# Redesigning a minibinder against an ArsR family transcriptional regulator

The target is an ArsR family transcriptional regulator from unclassified Alphaproteobacteria.

Target sequence: MEIKSAAASLTALGHEGRLVVYRRLVRAGPAGLAAGVLAREVGLAPNTLSASLKVLVHAGLVTSRRDGRSVVYAAAFDHMATLIAYLVENCCLEAIALPSCIVAEGMS

Starting minibinder: SFEEALEELFEEIAFEFKDDDEAYSIFKEFKDIGYLIRDFYLPNLPEEEALKIIKKIFKNIFKIIKEANK

All structures and outcomes here come from a structural model, so they are plausible predictions that no experiment has checked.

## Round 1: F40E

The binder's Phe40, on helix 2, rests against the target's Val26. Replacing it with glutamate brings a large predicted gain, and this design becomes the template for further changes. Glu40 keeps the Val26 contact and adds a salt bridge to the target's Arg27. The site probably suits a side chain with a nonpolar stem and an acidic tip.

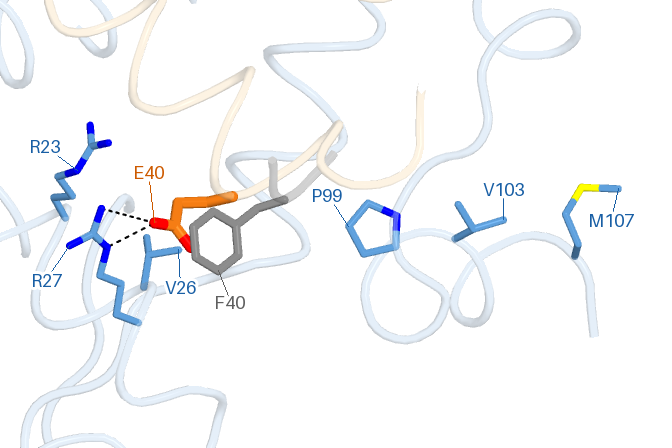
F40E near the target's Arg23, Val26 and Arg27, with the old side chain gray, the new one orange and target residues blue. In every panel, a dashed line is a polar contact in that particular model; the discussion ignores those that don't recur across predictions.

## Round 2: I64F

Ile64, on binder helix 3, sits among the target's Ile3, Ala6, Ala7, Leu10 and Tyr86. The predicted loss with phenylalanine is large. The model cannot place the binder reliably, which suggests that the ring is too bulky for this nonpolar pocket.

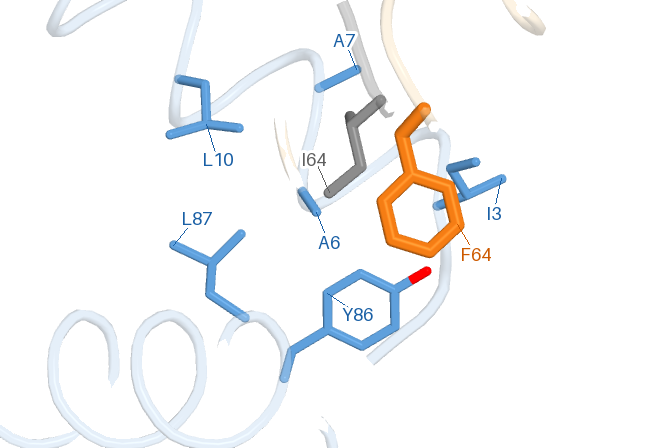
I64F laid onto the template's pose, near the target's Ile3, Ala7, Leu10 and Tyr86.

## Round 3: K56E/I64V

Ile64 is shortened, and the charge is reversed at binder Lys56, which touches the target's Val88 and Cys91 and pairs with its Glu89. Together they produce a large predicted loss. Glu56 retains only Cys91, while Val64 no longer reaches Ile3 or Tyr86. The broken salt bridge, the underfilled pocket or both could be responsible.

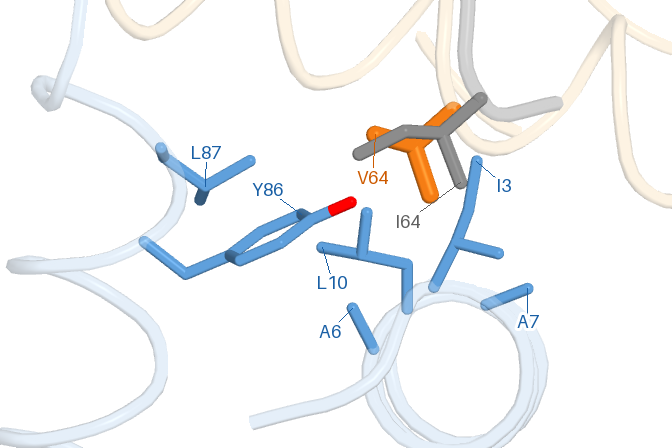
I64V among the target's Ile3, Ala6, Ala7, Leu10 and Tyr86.

## Round 4: F30L/I33L

On binder helix 2, Phe30 touches the target's Leu10 and Gly14, and Ile33 its Leu13 and Leu19. The pair of leucines gives a clear predicted gain and is carried forward. The binder resettles, with Leu30 covering Leu10, Leu13 and Gly14, Leu33 keeping Leu19, and its Ile26 reaching the target's Thr11. Leucine may fit this nonpolar surface better, though neither change can be credited alone.

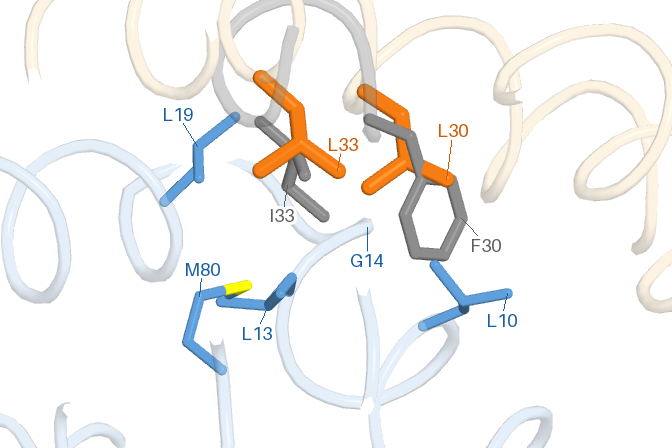
F30L/I33L near the target's Leu10, Leu13, Gly14 and Leu19, with the old binder laid onto the new pose.

## Round 5: Y35D

The binder's Tyr35 only grazes the target's Arg23. Aspartate here causes a large predicted loss. Asp35 hardly engages Arg23 either, and the binder moves, drawing its Leu30 off the target's Leu10 and Leu13. Salt bridges from binder Asp39 and Glu40 do not compensate. An acid so near the binder's Asp32 and Asp39 may unsettle helix 2, particularly one that forms helices poorly.

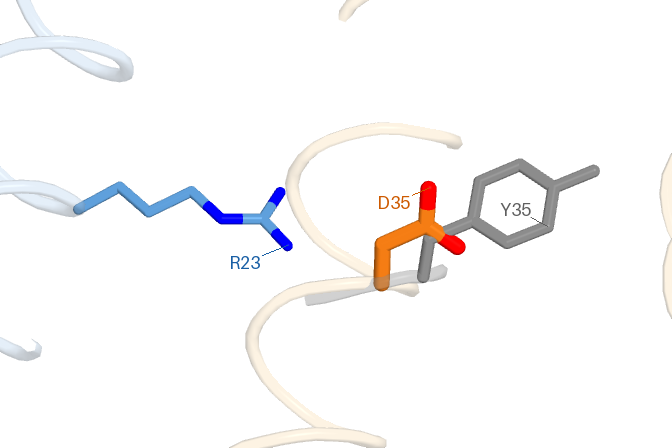
Y35D beside the target's Arg23, with the old binder laid onto the new pose.

## Round 6: L33Y

Binder Leu33 lies against the target's Leu19. With tyrosine, the model predicts a large loss. No dependable binding arrangement emerges, probably because a spot that accepts leucine or isoleucine lacks room for a ring and its hydroxyl.

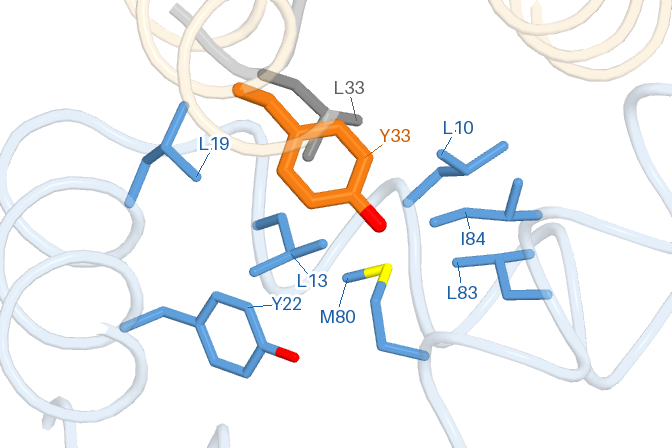
L33Y laid onto the template's pose, near the target's Leu13, Leu19, Tyr22 and Met80.

## Round 7: E29R

The binder's Glu29 runs along the target's Gly14, His15 and Glu16. Switching to arginine results in a clear predicted loss. Arg29 touches only Gly14 and never pairs with Glu16, and as the binder moves, its Asp32 loses a salt bridge to the target's Arg23. Glutamate's fit along this stretch seems to outweigh the appeal of an opposite charge.

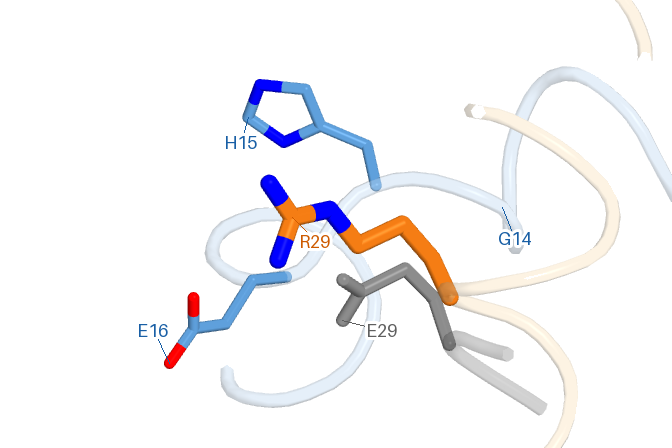
E29R beside the target's Gly14, His15 and Glu16.

## Round 8: K59Y

Lys59, on binder helix 3, just brushes the target's Leu98. Tyrosine makes no appreciable predicted difference and is not kept. It reaches the target's Ile102, but this peripheral contact apparently adds little.

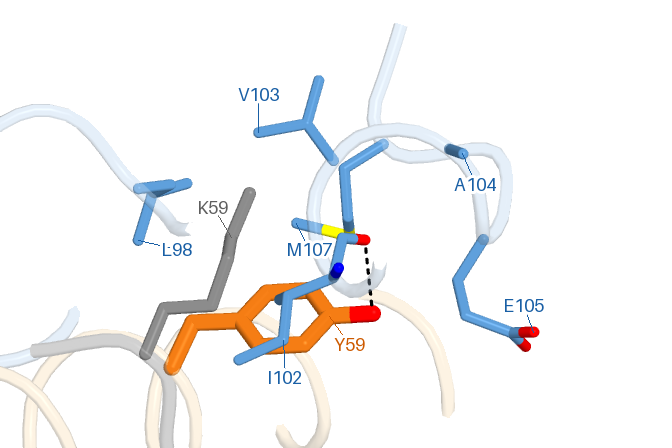
K59Y near the target's Leu98 and Ile102.

## Round 9: I64K

The binder's Ile64 still occupies the pocket formed by the target's Ile3, Ala6, Ala7, Leu10 and Tyr86. A large predicted loss follows the change to lysine. The binder's placement becomes uncertain, as one would expect from putting a charge among nonpolar groups.

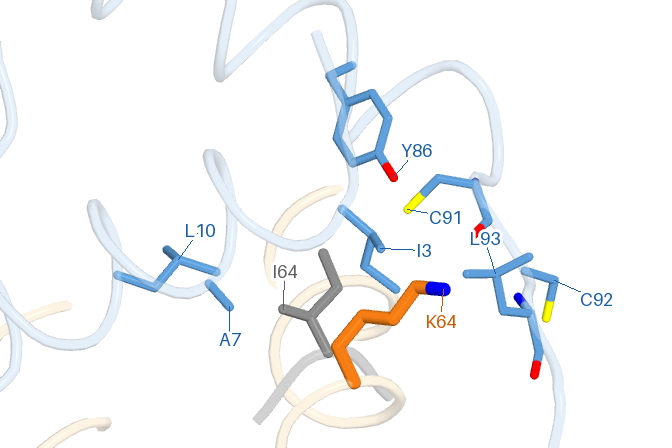
I64K laid onto the template's pose, near the target's Ile3, Ala7, Leu10 and Tyr86.

## Round 10: A68R

Ala68, near the end of binder helix 3, makes only glancing contact with the target's Ala7. Arginine incurs a large predicted loss. The model finds no convincing complex, perhaps because a long, charged side chain crowds the target's first helix.

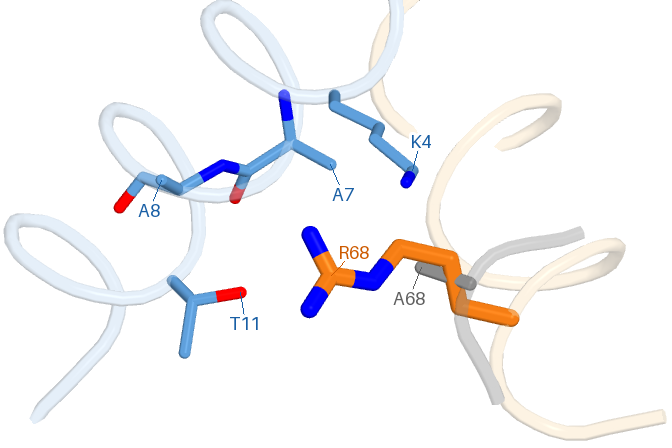
A68R laid onto the template's pose, near the target's Lys4, Ala7, Ala8 and Thr11.

## Round 11: K56I

In the present template, binder Lys56 merely skims the target's Leu87. Isoleucine leads to a large predicted loss. Ile56 does meet the target's Val88 and Cys91, but the binder moves and its Ile64 leaves the target's Ile3. These small differences do not readily explain so large an effect.

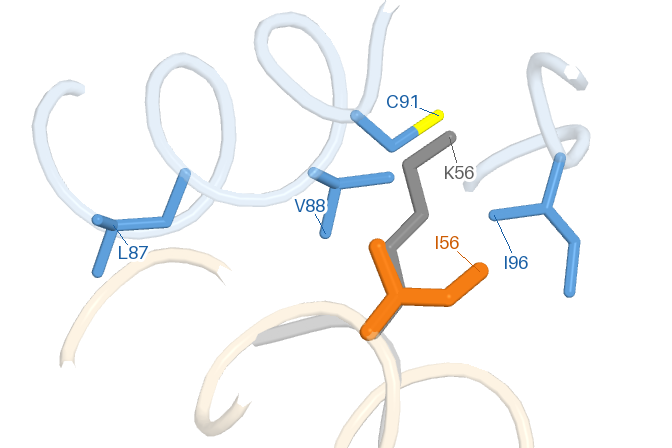
K56I near the target's Leu87, Val88 and Cys91, with the old binder laid onto the new pose.

## Round 12: I57V

The binder's Ile57 contacts the target's Leu87 and Val88. Trimming it to valine yields neither a predicted gain nor a loss, and the template stays. In an adjusted pose, Val57 keeps Leu87 and gives up Val88, so the latter contact looks dispensable.

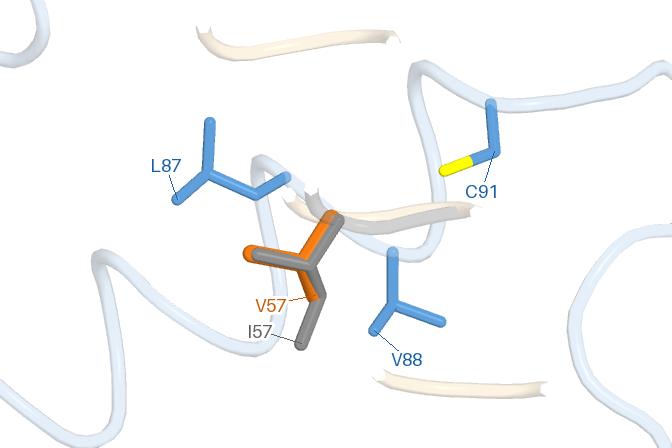
I57V near the target's Leu87 and Val88, with the old binder laid onto the new pose.

## Round 13: K66Q

Lys66, on binder helix 3, has no lasting contact with the target. The prediction with glutamine is essentially level, so lysine stays. Gln66 is equally uninvolved. The binder moves and its Tyr41 meets the target's Ile96, Ala97 and Pro99, without evident benefit.

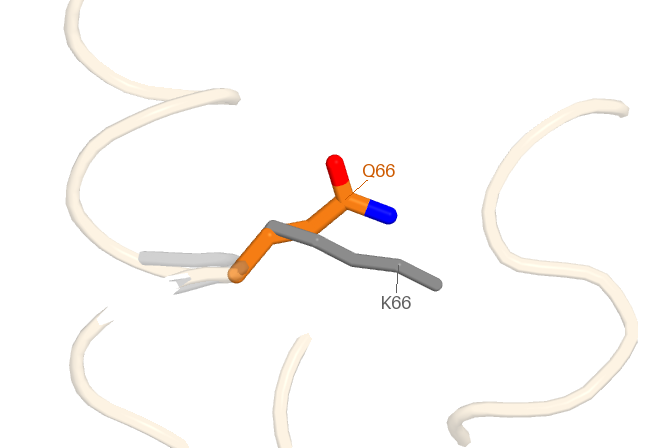
K66Q with the old binder laid onto the new pose and no target residue close enough to draw.

## Round 14: N60R

The binder's Asn60 hydrogen-bonds to the backbone of the target's Leu87 and nestles against that residue, Asn90 and Cys91. Arginine gives a clear predicted loss. Arg60 hydrogen-bonds to the target's Tyr86 and pairs with its Glu89, but the backbone bond disappears, and the displaced binder loses contact with Thr11, His15 and Glu16. The short amide probably holds the helices at a better spacing.

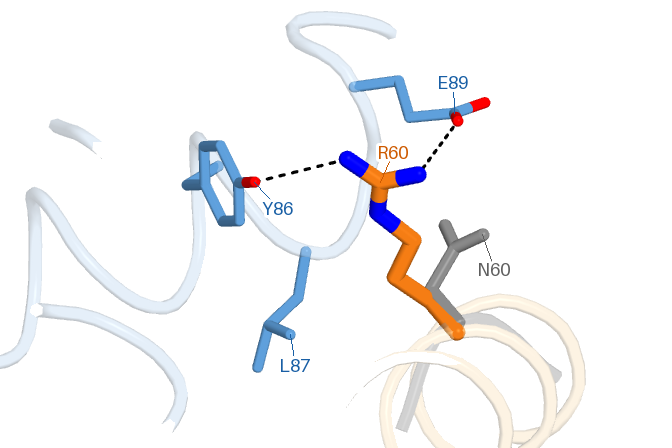
N60R near the target's Tyr86, Leu87 and Glu89, with the old binder laid onto the new pose.

## Round 15: I26H/L36D

On binder helix 2, Ile26 touches the target's Thr11, and Leu36 lies across its Tyr22, Arg23 and Val26. The combined result is a large predicted loss. The model no longer docks the binder with any certainty. Removing nonpolar surface at both sites is the likely cause, but their shares cannot be separated.

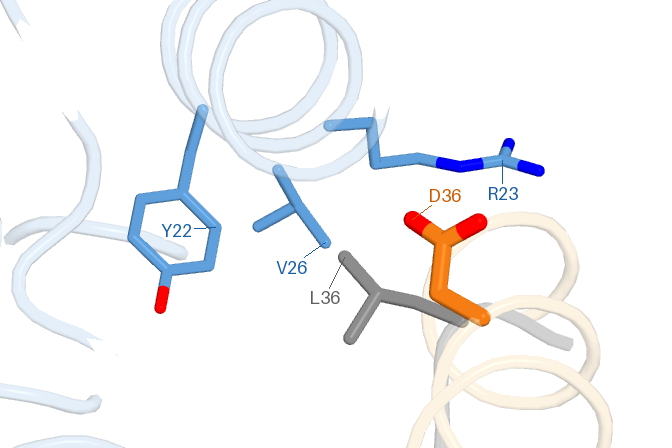
L36D laid onto the template's pose, near the target's Tyr22, Arg23 and Val26.

## Round 16: Y41F

The binder's Tyr41 leans on the target's Met80 and Ile84. Removing its hydroxyl produces a clear predicted gain, and this design becomes the template. Phe41 keeps those contacts and adds the target's Phe77, while binder Leu33 trades Leu19 for Leu13. A wholly nonpolar ring presumably settles more easily into this greasy patch.

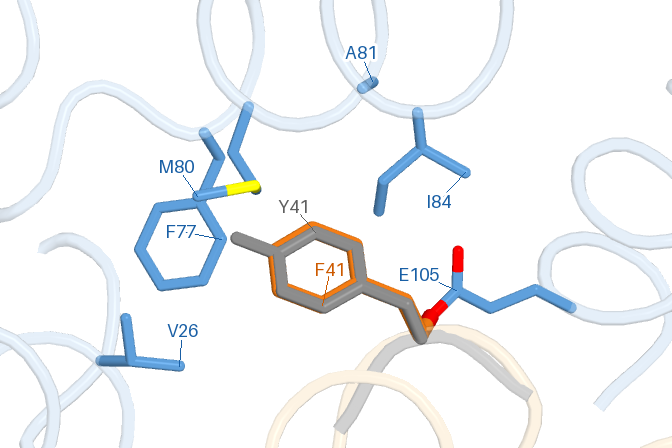
Y41F near the target's Phe77, Met80 and Ile84.

## Round 17: D32G

Binder Asp32 forms a salt bridge with the target's Arg23. Glycine leaves the prediction about where it was and is not adopted. Gly32 scarcely reaches the target, but the binder's Asp39 takes over the pairing with Arg23, which may explain the tolerance.

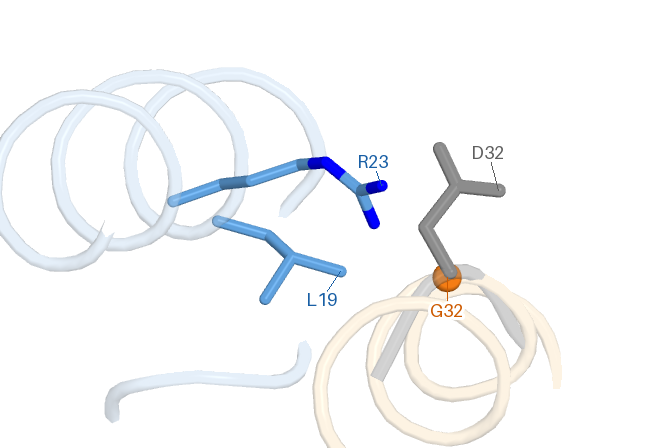
D32G near the target's Leu19 and Arg23.

## Round 18: I53L

Ile53, on binder helix 3, is only marginally in contact with the target's Val88. No real predicted gain or loss comes from leucine, and the template stands. Leu53 sits more fully against Val88, but that contact again seems to matter little.

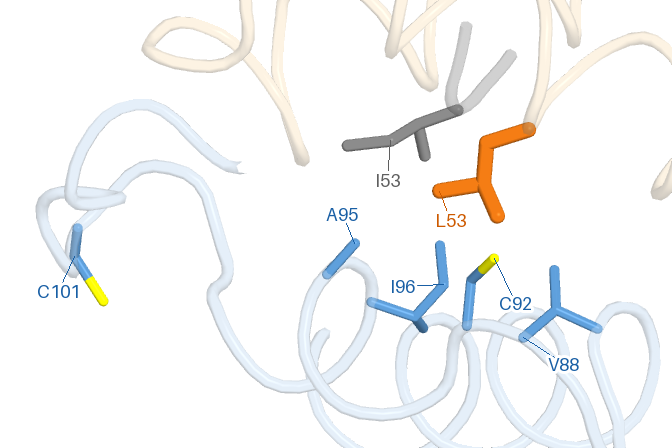
I53L near the target's Val88, Cys92 and Ala95.

## Round 19: Y35E/L42F

Neither the binder's Tyr35 nor its loop residue Leu42 touches the target consistently in this template. Changing both gives a clear predicted loss. Phe42 reaches the target's Ile84, and Glu35 only grazes its Arg23. The binder moves, with Asp39 replacing Asp32 at Arg23 and Leu33 leaving the target's Leu13 for Leu19. Given round 5, the acid at position 35 is a suspect, but Phe42 may contribute.

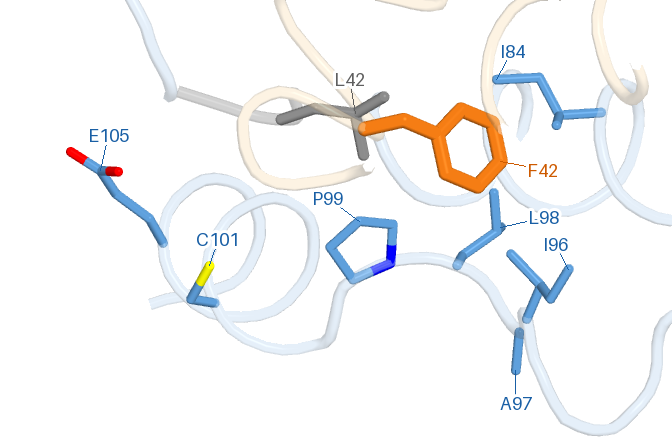
L42F near the target's Ile84, Ile96 and Pro99.

## What this target wants from a binder

The best design is the template from round 16, which carries F30L/I33L/F40E/Y41F. It shows a large predicted gain over the start, and its interface is modelled with confidence.

Best design: SFEEALEELFEEIAFEFKDDDEAYSIFKELKDLGYLIRDEFLPNLPEEEALKIIKKIFKNIFKIIKEANK

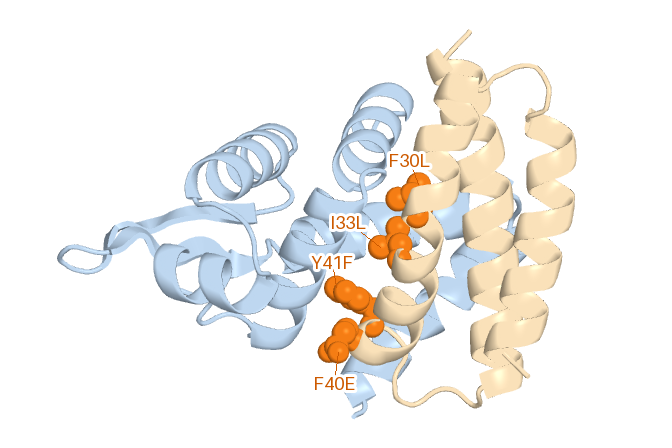
The final complex, with the target pale blue, the binder pale orange and the side chains that differ from the start as orange spheres.

The predictions favor a mostly aliphatic face across binder helices 2 and 3. Leu30 and Leu33 cover the target's Leu10 to Gly14, Leu36 lies over Tyr22, Arg23 and Val26, and Ile37 meets Ile84. Ile57 and Ile61 rest on the target's Leu87, while Ile64 fills the pocket at Ile3, Ala7 and Leu10. At binder position 41, phenylalanine is preferred to tyrosine against the target's Phe77, Met80 and Ile84.

Around this core, the model favors binder Glu40 facing the target's Arg27, Asp32 or Asp39 paired with Arg23, Glu29 along Gly14 to Glu16, and Asn60 bonded to the Leu87 backbone. Binder Lys56 and Tyr35 are best retained despite their modest contacts, whereas positions 32, 53, 57, 59 and 66 tolerate the substitutions tried.

The predictions disfavor the aromatic rings tried at binder positions 33 and 64, lysine at 64, arginine at 29, 60 or 68, aspartate at 35, and making 26 and 36 polar together. An added contact or salt bridge offers no assurance of a predicted gain, especially when the binder gives up existing contacts to make it.